Scientist: How does a binder grip a patch of glycine, alanine and proline that offers little nonpolar surface and is ringed by charges? That is the problem on this ubiquitin-like domain-containing protein from Wallemia.

The target sequence is: MAENSETNANDGKVNLKVAYSQGGSEDEIQFSVKPTTKLGKIFAAFCQRTGQDPATVRFTFNGDRLEADDTVKQHEIEDDDQIQAHVAQIGGQ

The starting minibinder, 94 residues long, is: SKSKEELKKEFMEIAREAAEESEPEEREKYEAALKEGEAALDEYIAENEGKEVTLEDLFDAFMDKGIEIRKGDEAEWYRFLGRVLAKLEARLAQ

In silico complex, binder last:
Amino acid sequence: MAENSETNANDGKVNLKVAYSQGGSEDEIQFSVKPTTKLGKIFAAFCQRTGQDPATVRFTFNGDRLEADDTVKQHEIEDDDQIQAHVAQIGGQ
Amino acid sequence: SKSKEELKKEFMEIAREAAEESEPEEREKYEAALKEGEAALDEYIAENEGKEVTLEDLFDAFMDKGIEIRKGDEAEWYRFLGRVLAKLEARLAQ
Repeated sequence: MAENSETNANDGKVNLKVAYSQGGSEDEIQFSVKPTTKLGKIFAAFCQRTGQDPATVRFTFNGDRLEADDTVKQHEIEDDDQIQAHVAQIGGQ
Repeated sequence: SKSKEELKKEFMEIAREAAEESEPEEREKYEAALKEGEAALDEYIAENEGKEVTLEDLFDAFMDKGIEIRKGDEAEWYRFLGRVLAKLEARLAQ
């Protein structure tokens, strides 16, 4: 996501990570977003960048399931915190 | 220096391009999404009179409306949003 160098820095963008496992490897992608950003933006960007079908991925933070219309602020996600992406039904199902 | 209406027009061009790249059987869904999303942008702009608005703000407003409408069919919506995001990022990198 493109970043504008403006007032969002004063409110503190959150540099969070989305971690996932694929084929026995673990990877992560870093996002810089506003605290008010809806998590659906992160989900869409994650799936687009990784090529994952959104229907096959669920996201959690500290064990709590995340919904697309939740915000970063609602879950108190802070810098360097990690969201887990869980790929359901890998393969021919 | 761009007006909010010019930014909305630019955003809607991006979204329409993303929709046109969809499979033919999916395009009717995206045409509806474009119509609802444009209305959401009009609302966002009206609610933010006097404030600065960016293309990213418009994407957020567009997405927020779609999340609301497409609960239960979210995967298709996010595939579309992913294409919009990719085009937006390419435009902003210029």

Colleague: Every structure and binding outcome here is computed, not measured. From the binder's third helix, D57, D60 and D64 form salt bridges with target K34, K41 and K38, respectively, while F59, M63 and I67 cover target G40, K41 and A68. From its fourth helix, A75, Y78 and L85 lie across target G40, A44, A45, P54, A55 and A68, while R79 and E89 pair with target D53 and R49. This is our first baseline, the design each candidate modifies until a better one replaces it.

Scientist: True or false: K71R with L85E would outperform the baseline in binding.

Colleague: False, it is predicted to underperform. Binder K71, in a loop, only grazes target D69, whereas L85 rests on target A44 and A45. The candidate has no reliable bound arrangement, so its contacts are unknown. A carboxylate probably suits those alanine methyl groups poorly, though the two mutations aren't separated.

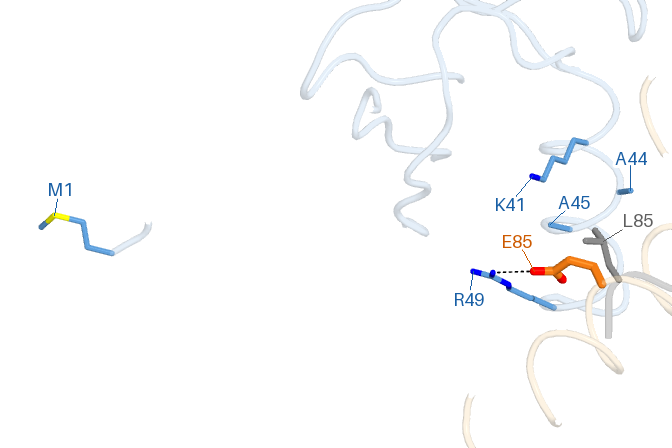
L85E near target A44 and A45, with the old side chain gray, the new one orange and target residues blue. Dashes in these pictures mark polar contacts in a single prediction; a bond that most other predictions lack is treated as absent in the text.

Scientist: Are D60Q and A86N likely to make the binder stickier?

Colleague: No, it is predicted to be far less sticky, with no dependable placement. Glutamine removes the charge that binder D60 offers target K41, a plausible cost. Binder A86, in the fourth helix, only brushes target Q48, but its replacement could also contribute.

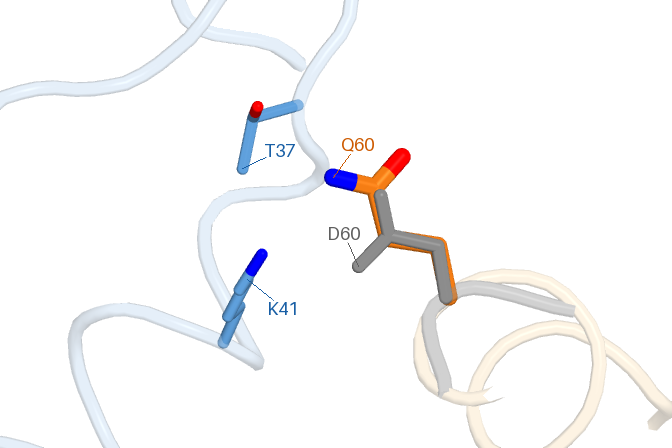
D60Q, laid onto the baseline's pose, beside target T37 and K41.

Scientist: Judge E56A with D60S: does binding drop?

Colleague: Yes, predicted binding drops steeply, and the docking becomes uncertain. Binder E56 has no lasting target contact, but serine cannot reproduce D60's salt bridge to target K41. Removing two acids from the third helix probably weakens its attraction to this lysine-rich surface.

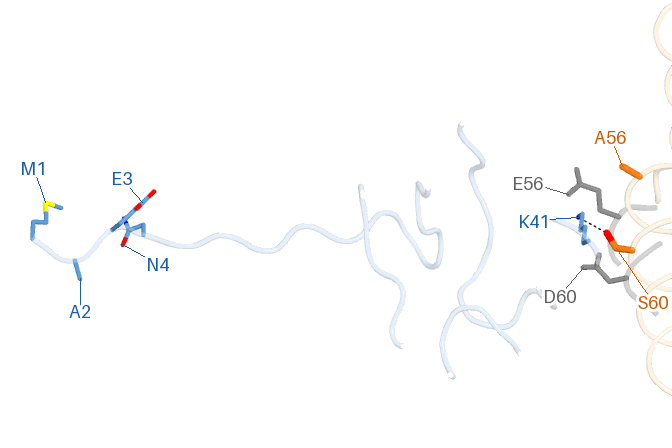
D60S and E56A, with target K41 and M1 through N4.

Scientist: True or false: E56Y with D64K would beat the baseline.

Colleague: False, it is expected to fall far short, and no trustworthy pose emerges. Binder E56 has no steady partner to lose, but D64 lies against target K38 and pairs with its charge. Lysine facing lysine suggests repulsion, although the tyrosine may matter too.

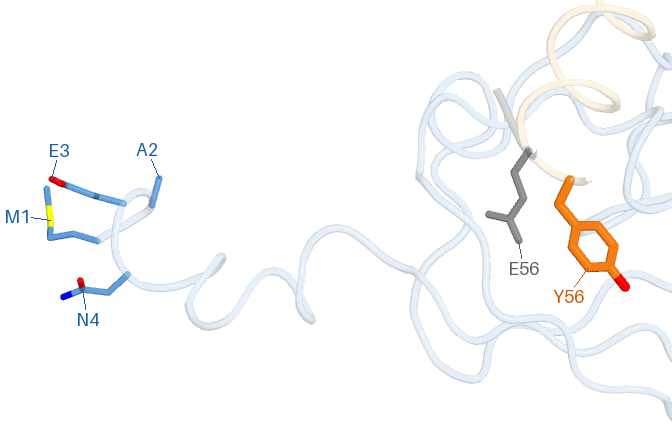
E56Y, with target M1, A2, E3 and N4.

Scientist: Would G82N with A86V make it stickier?

Colleague: No, much less sticky in the prediction. Both small residues sit in the binder's fourth helix, G82 skimming target A44 and Q48, and A86 skimming Q48. Larger side chains may crowd the target helix, but without a reliable pose that remains an inference.

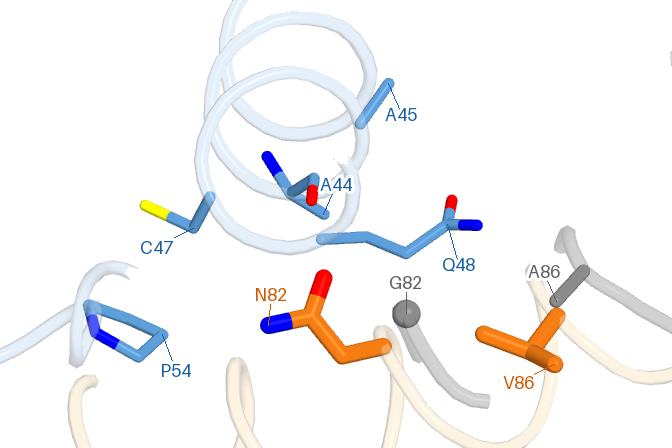
G82N and A86V near target A44, A45 and Q48.

Scientist: Judge E89D: does binding drop?

Colleague: No, computed binding holds about steady, so the baseline stays. The shorter acid loses the salt bridge to target R49, while binder E56 gains one to target K41. Either the first bridge matters little or the new one compensates.

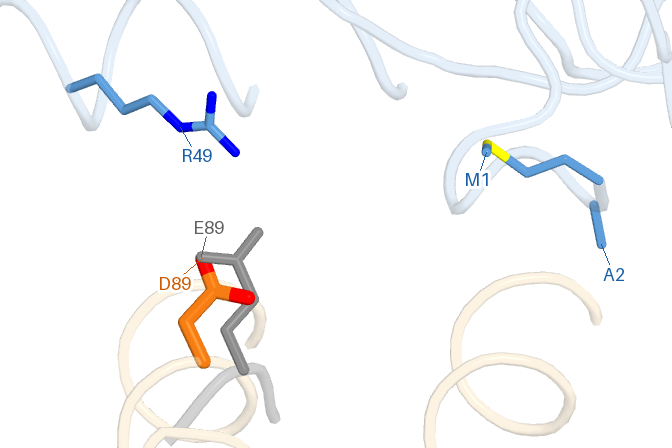
E89D, with target R49, M1 and A2.

Scientist: True or false: E74G with Y78F would outperform the baseline.

Colleague: True, it is predicted to bind better, and both mutations carry forward. Binder loop position 74 has no steady contact either way. F78 keeps tyrosine's contacts with target G40, P54 and A68 but loses A44, and binder A86 now settles against target Q48. Shedding a hydroxyl may suit this nonpolar patch, though the loop glycine could also help.

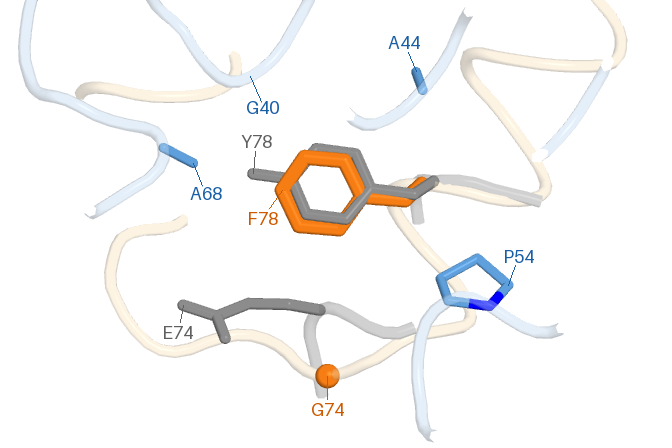
Y78F and E74G, with target G40, A44, P54 and A68.

Scientist: Are L81W and L85I likely to make it stickier?

Colleague: Yes, it is modelled as stickier and becomes the baseline. In the binder's fourth helix, W81 only grazes target A44, as leucine does. I85 covers target A44 and A45, whereas L85 in the preceding baseline reaches only A45. Isoleucine's branching may fit the alanines better, but neither mutation is isolated.

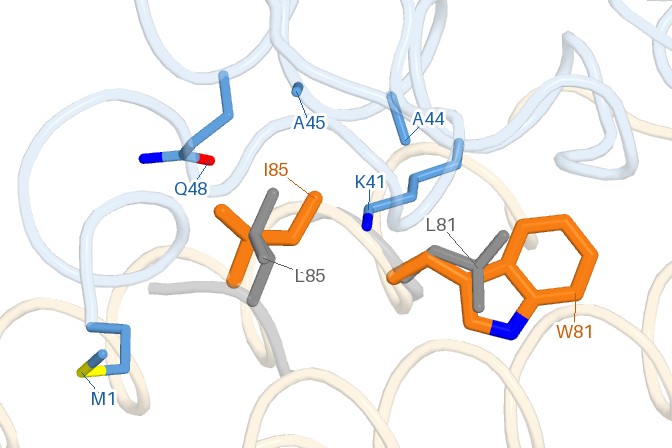
L85I and L81W near target K41, A44 and A45.

Scientist: Judge M63D with F78K: does binding drop?

Colleague: Yes, predicted binding falls sharply, leaving no credible pose. In the baseline, binder M63 lies over target G40 and K41, and F78 over target G40, A44, P54 and A68. Burying charges there would mean stripping away their water, probably with too little in return.

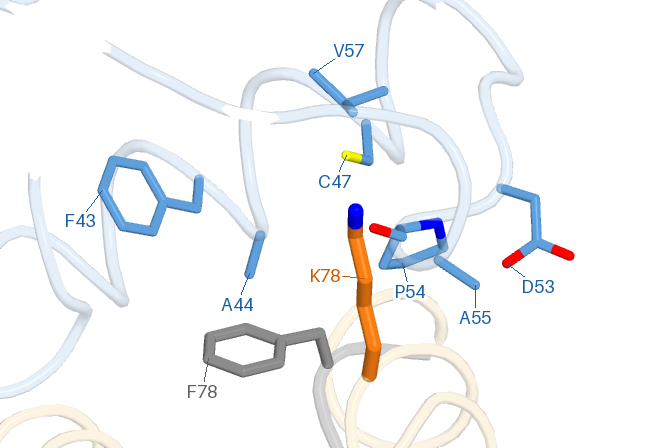
F78K, overlaid on the baseline's pose, near target F43, A44 and P54.

Scientist: True or false: F59E with I67E would bind better.

Colleague: False, it is predicted to bind far worse. Binder F59 trades packing against target K41 for a salt bridge. I67 touches target K38, G40, A68 and D69, whereas E67 pairs with K38 but sits near the like-charged D69. Binder D64 also loses its hold on target K38, and binder A75 leaves target P54. The new salt bridges apparently cannot repay the lost packing and added repulsion.

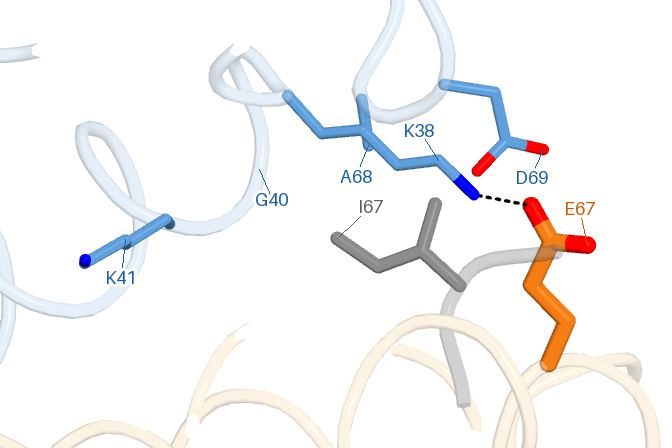
I67E among target K38, G40, A68 and D69.

Scientist: Is F78L likely to make the binder stickier?

Colleague: Yes, it is predicted to be stickier, and L78 joins the baseline. Leucine keeps target G40, A44 and P54 and exchanges A68 for F43, while binder I67 also leaves target A68. This lone mutation suggests that a compact, branched side chain fits the patch better than a flat ring.

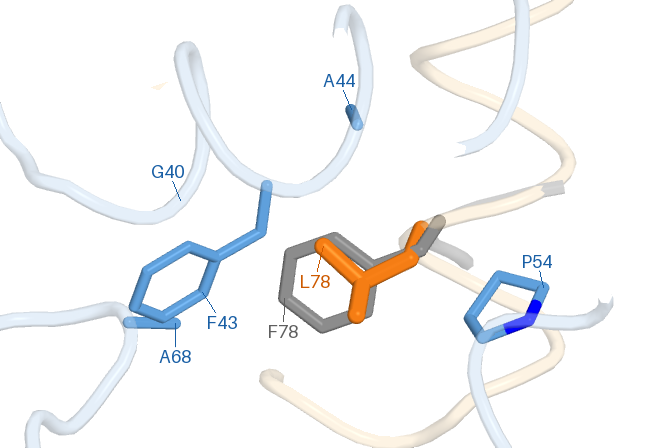
F78L, with target G40, F43, A44, P54 and A68.

Scientist: Judge D64N with L78Y: does binding drop?

Colleague: Yes, computed binding drops. Binder D64 rests against target K38 with a backbone hydrogen bond, whereas N64 here hardly reaches it. Y78 regains target A68 but gives up F43. Either change could be responsible.

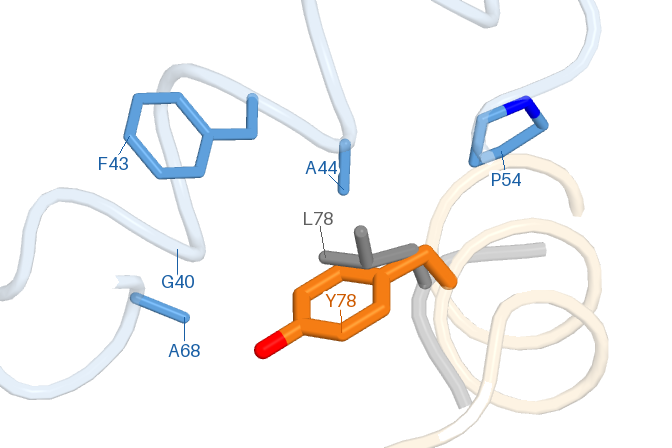
L78Y beside target F43, P54 and A68.

Scientist: True or false: E26Y with L78Y would outperform the baseline.

Colleague: False, it is expected to underperform badly. Binder position 26, in the second helix, has no steady contact before or after, and Y78 again swaps target F43 for A68. Target D69 gains a salt bridge from binder K71 and loses its contact with binder I67. The recurring tyrosine at 78 is the natural suspect.

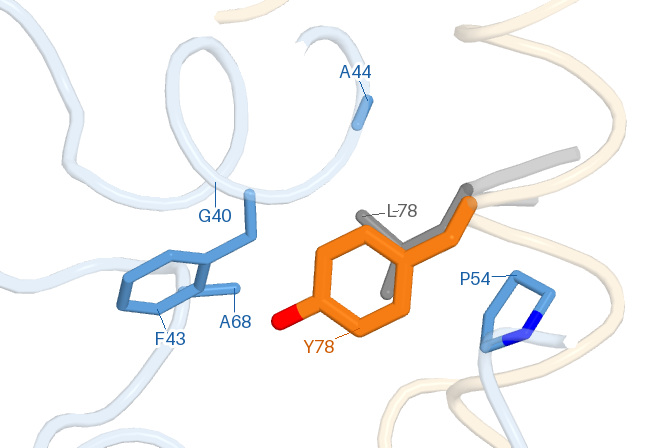
L78Y, with target G40, F43 and A68.

Scientist: Would I69V with L78Y make it stickier?

Colleague: No, it is modelled as less sticky. Neither isoleucine nor valine at binder position 69, in the third helix, steadily engages the target. Y78 again touches target A68 in place of F43, the likelier source of the loss.

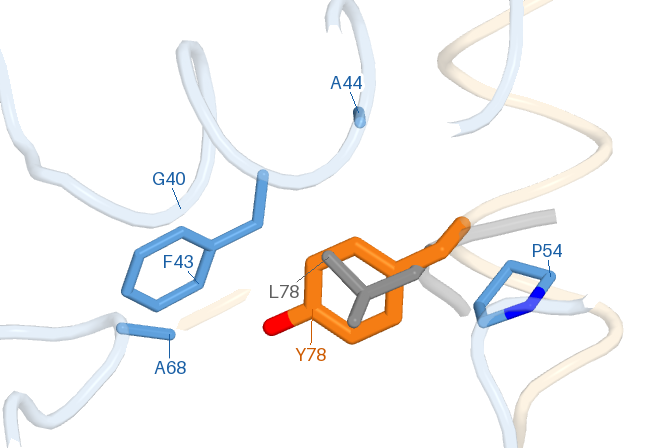
L78Y near target F43, A44 and A68.

Scientist: Judge L34I with D64N: does binding drop?

Colleague: No, predicted binding climbs, and both mutations enter the baseline. Binder position 34, in the second helix, makes no lasting contact either way. Much like aspartate, N64 leans on target K38 and hydrogen-bonds to its backbone, so a negative charge seems unnecessary there. Binder M63 loses target G40. These contacts don't explain the gain, and neither mutation can claim it alone.

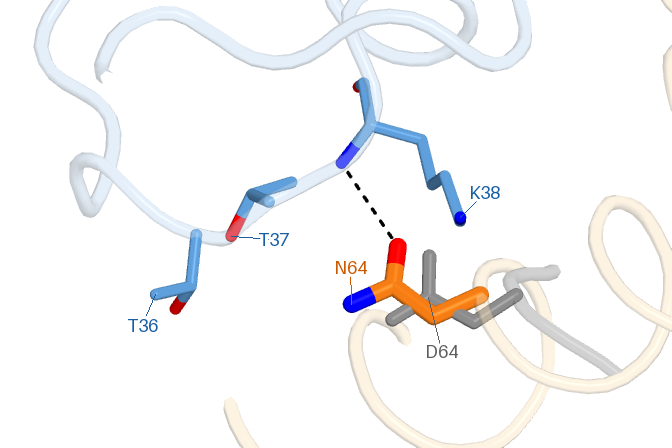
D64N beside target T36, T37 and K38.

Scientist: True or false: L78Y alone would beat this baseline.

Colleague: False, predicted binding is far weaker. Binder L78 contacts target G40, F43 and P54, while Y78 contacts P54 and A68. Binder M63 regains target G40, but N64 loses its hydrogen bond to target K38. With tyrosine isolated, the inference is that its bulk disturbs the seating of the neighboring helix too.

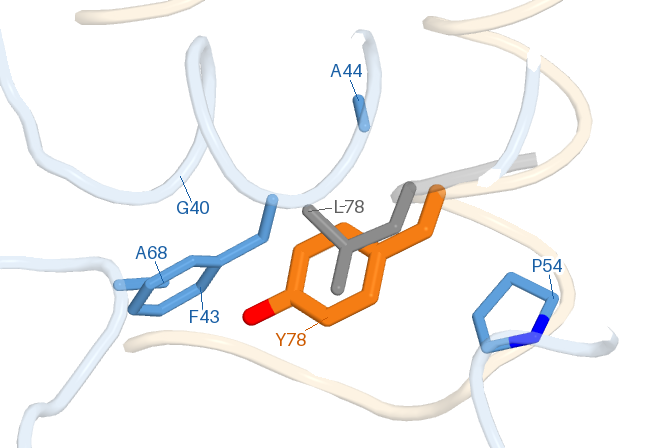
L78Y among target G40, F43, P54 and A68.

Scientist: Are L78Y and L88V likely to make it stickier?

Colleague: No, it is computed to be far less sticky. Binder position 88, in the fourth helix, has no steady contact with either side chain. Y78 picks up target A44 and A68 but loses F43. Binder M63 recovers target G40, yet N64 again loses its hydrogen bond and I85 leaves target A44. Valine apparently fails to rescue the tyrosine.

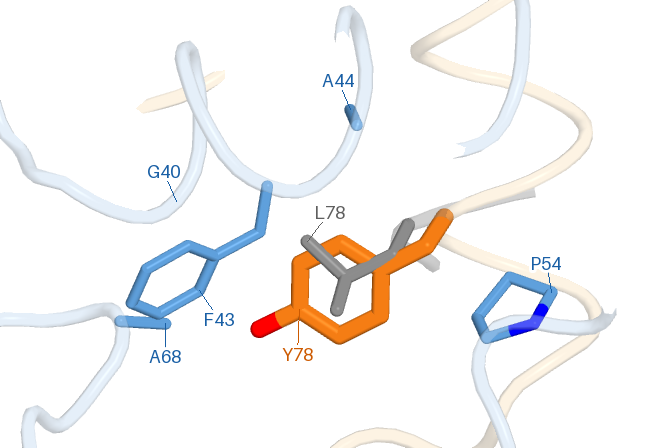
L78Y, with target F43, A44, P54 and A68.

Scientist: Which design is best overall?

Colleague: The one carrying L34I, D64N, E74G, Y78L, L81W and L85I. It is predicted to bind far better than the start, with a confidently modelled interface.

Its sequence is: SKSKEELKKEFMEIAREAAEESEPEEREKYEAAIKEGEAALDEYIAENEGKEVTLEDLFDAFMNKGIEIRKGDGAEWLRFWGRVIAKLEARLAQ

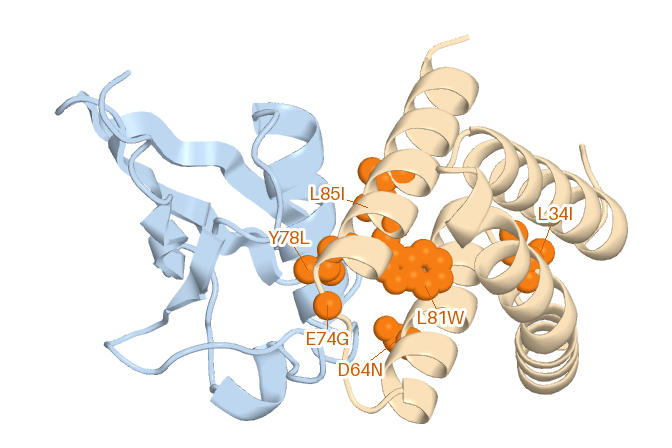
The final complex, with the target pale blue, the binder pale orange and side chains that differ from the start as orange spheres.

Scientist: So what does this target want from a binder?

Colleague: The predictions favor a nonpolar center with matching charges around it. The clearest preference is at binder position 78, where leucine, against target G40, F43 and P54, beats phenylalanine and tyrosine. Around it, binder F59 and M63 cover target K41, I67 meets target K38 and D69, A75 meets target P54 and A55, and I85 covers target A44 and A45.

At the rim, they favor binder acids facing lysines: E56 with target K13 and K41, D57 with target K34, and D60 with target K41, plus a hydrogen bond to target T37. Binder R79 pairs with target D53, and neutral N64 can hold the backbone of target K38.

They disfavor charges at binder positions 59, 63, 67, 78 and 85, lysine at 64, losing the acid at 60, and enlarging 82 and 86, although those warnings all come from paired mutations. Above all, the predictions favor keeping close nonpolar packing, even where a new salt bridge is on offer.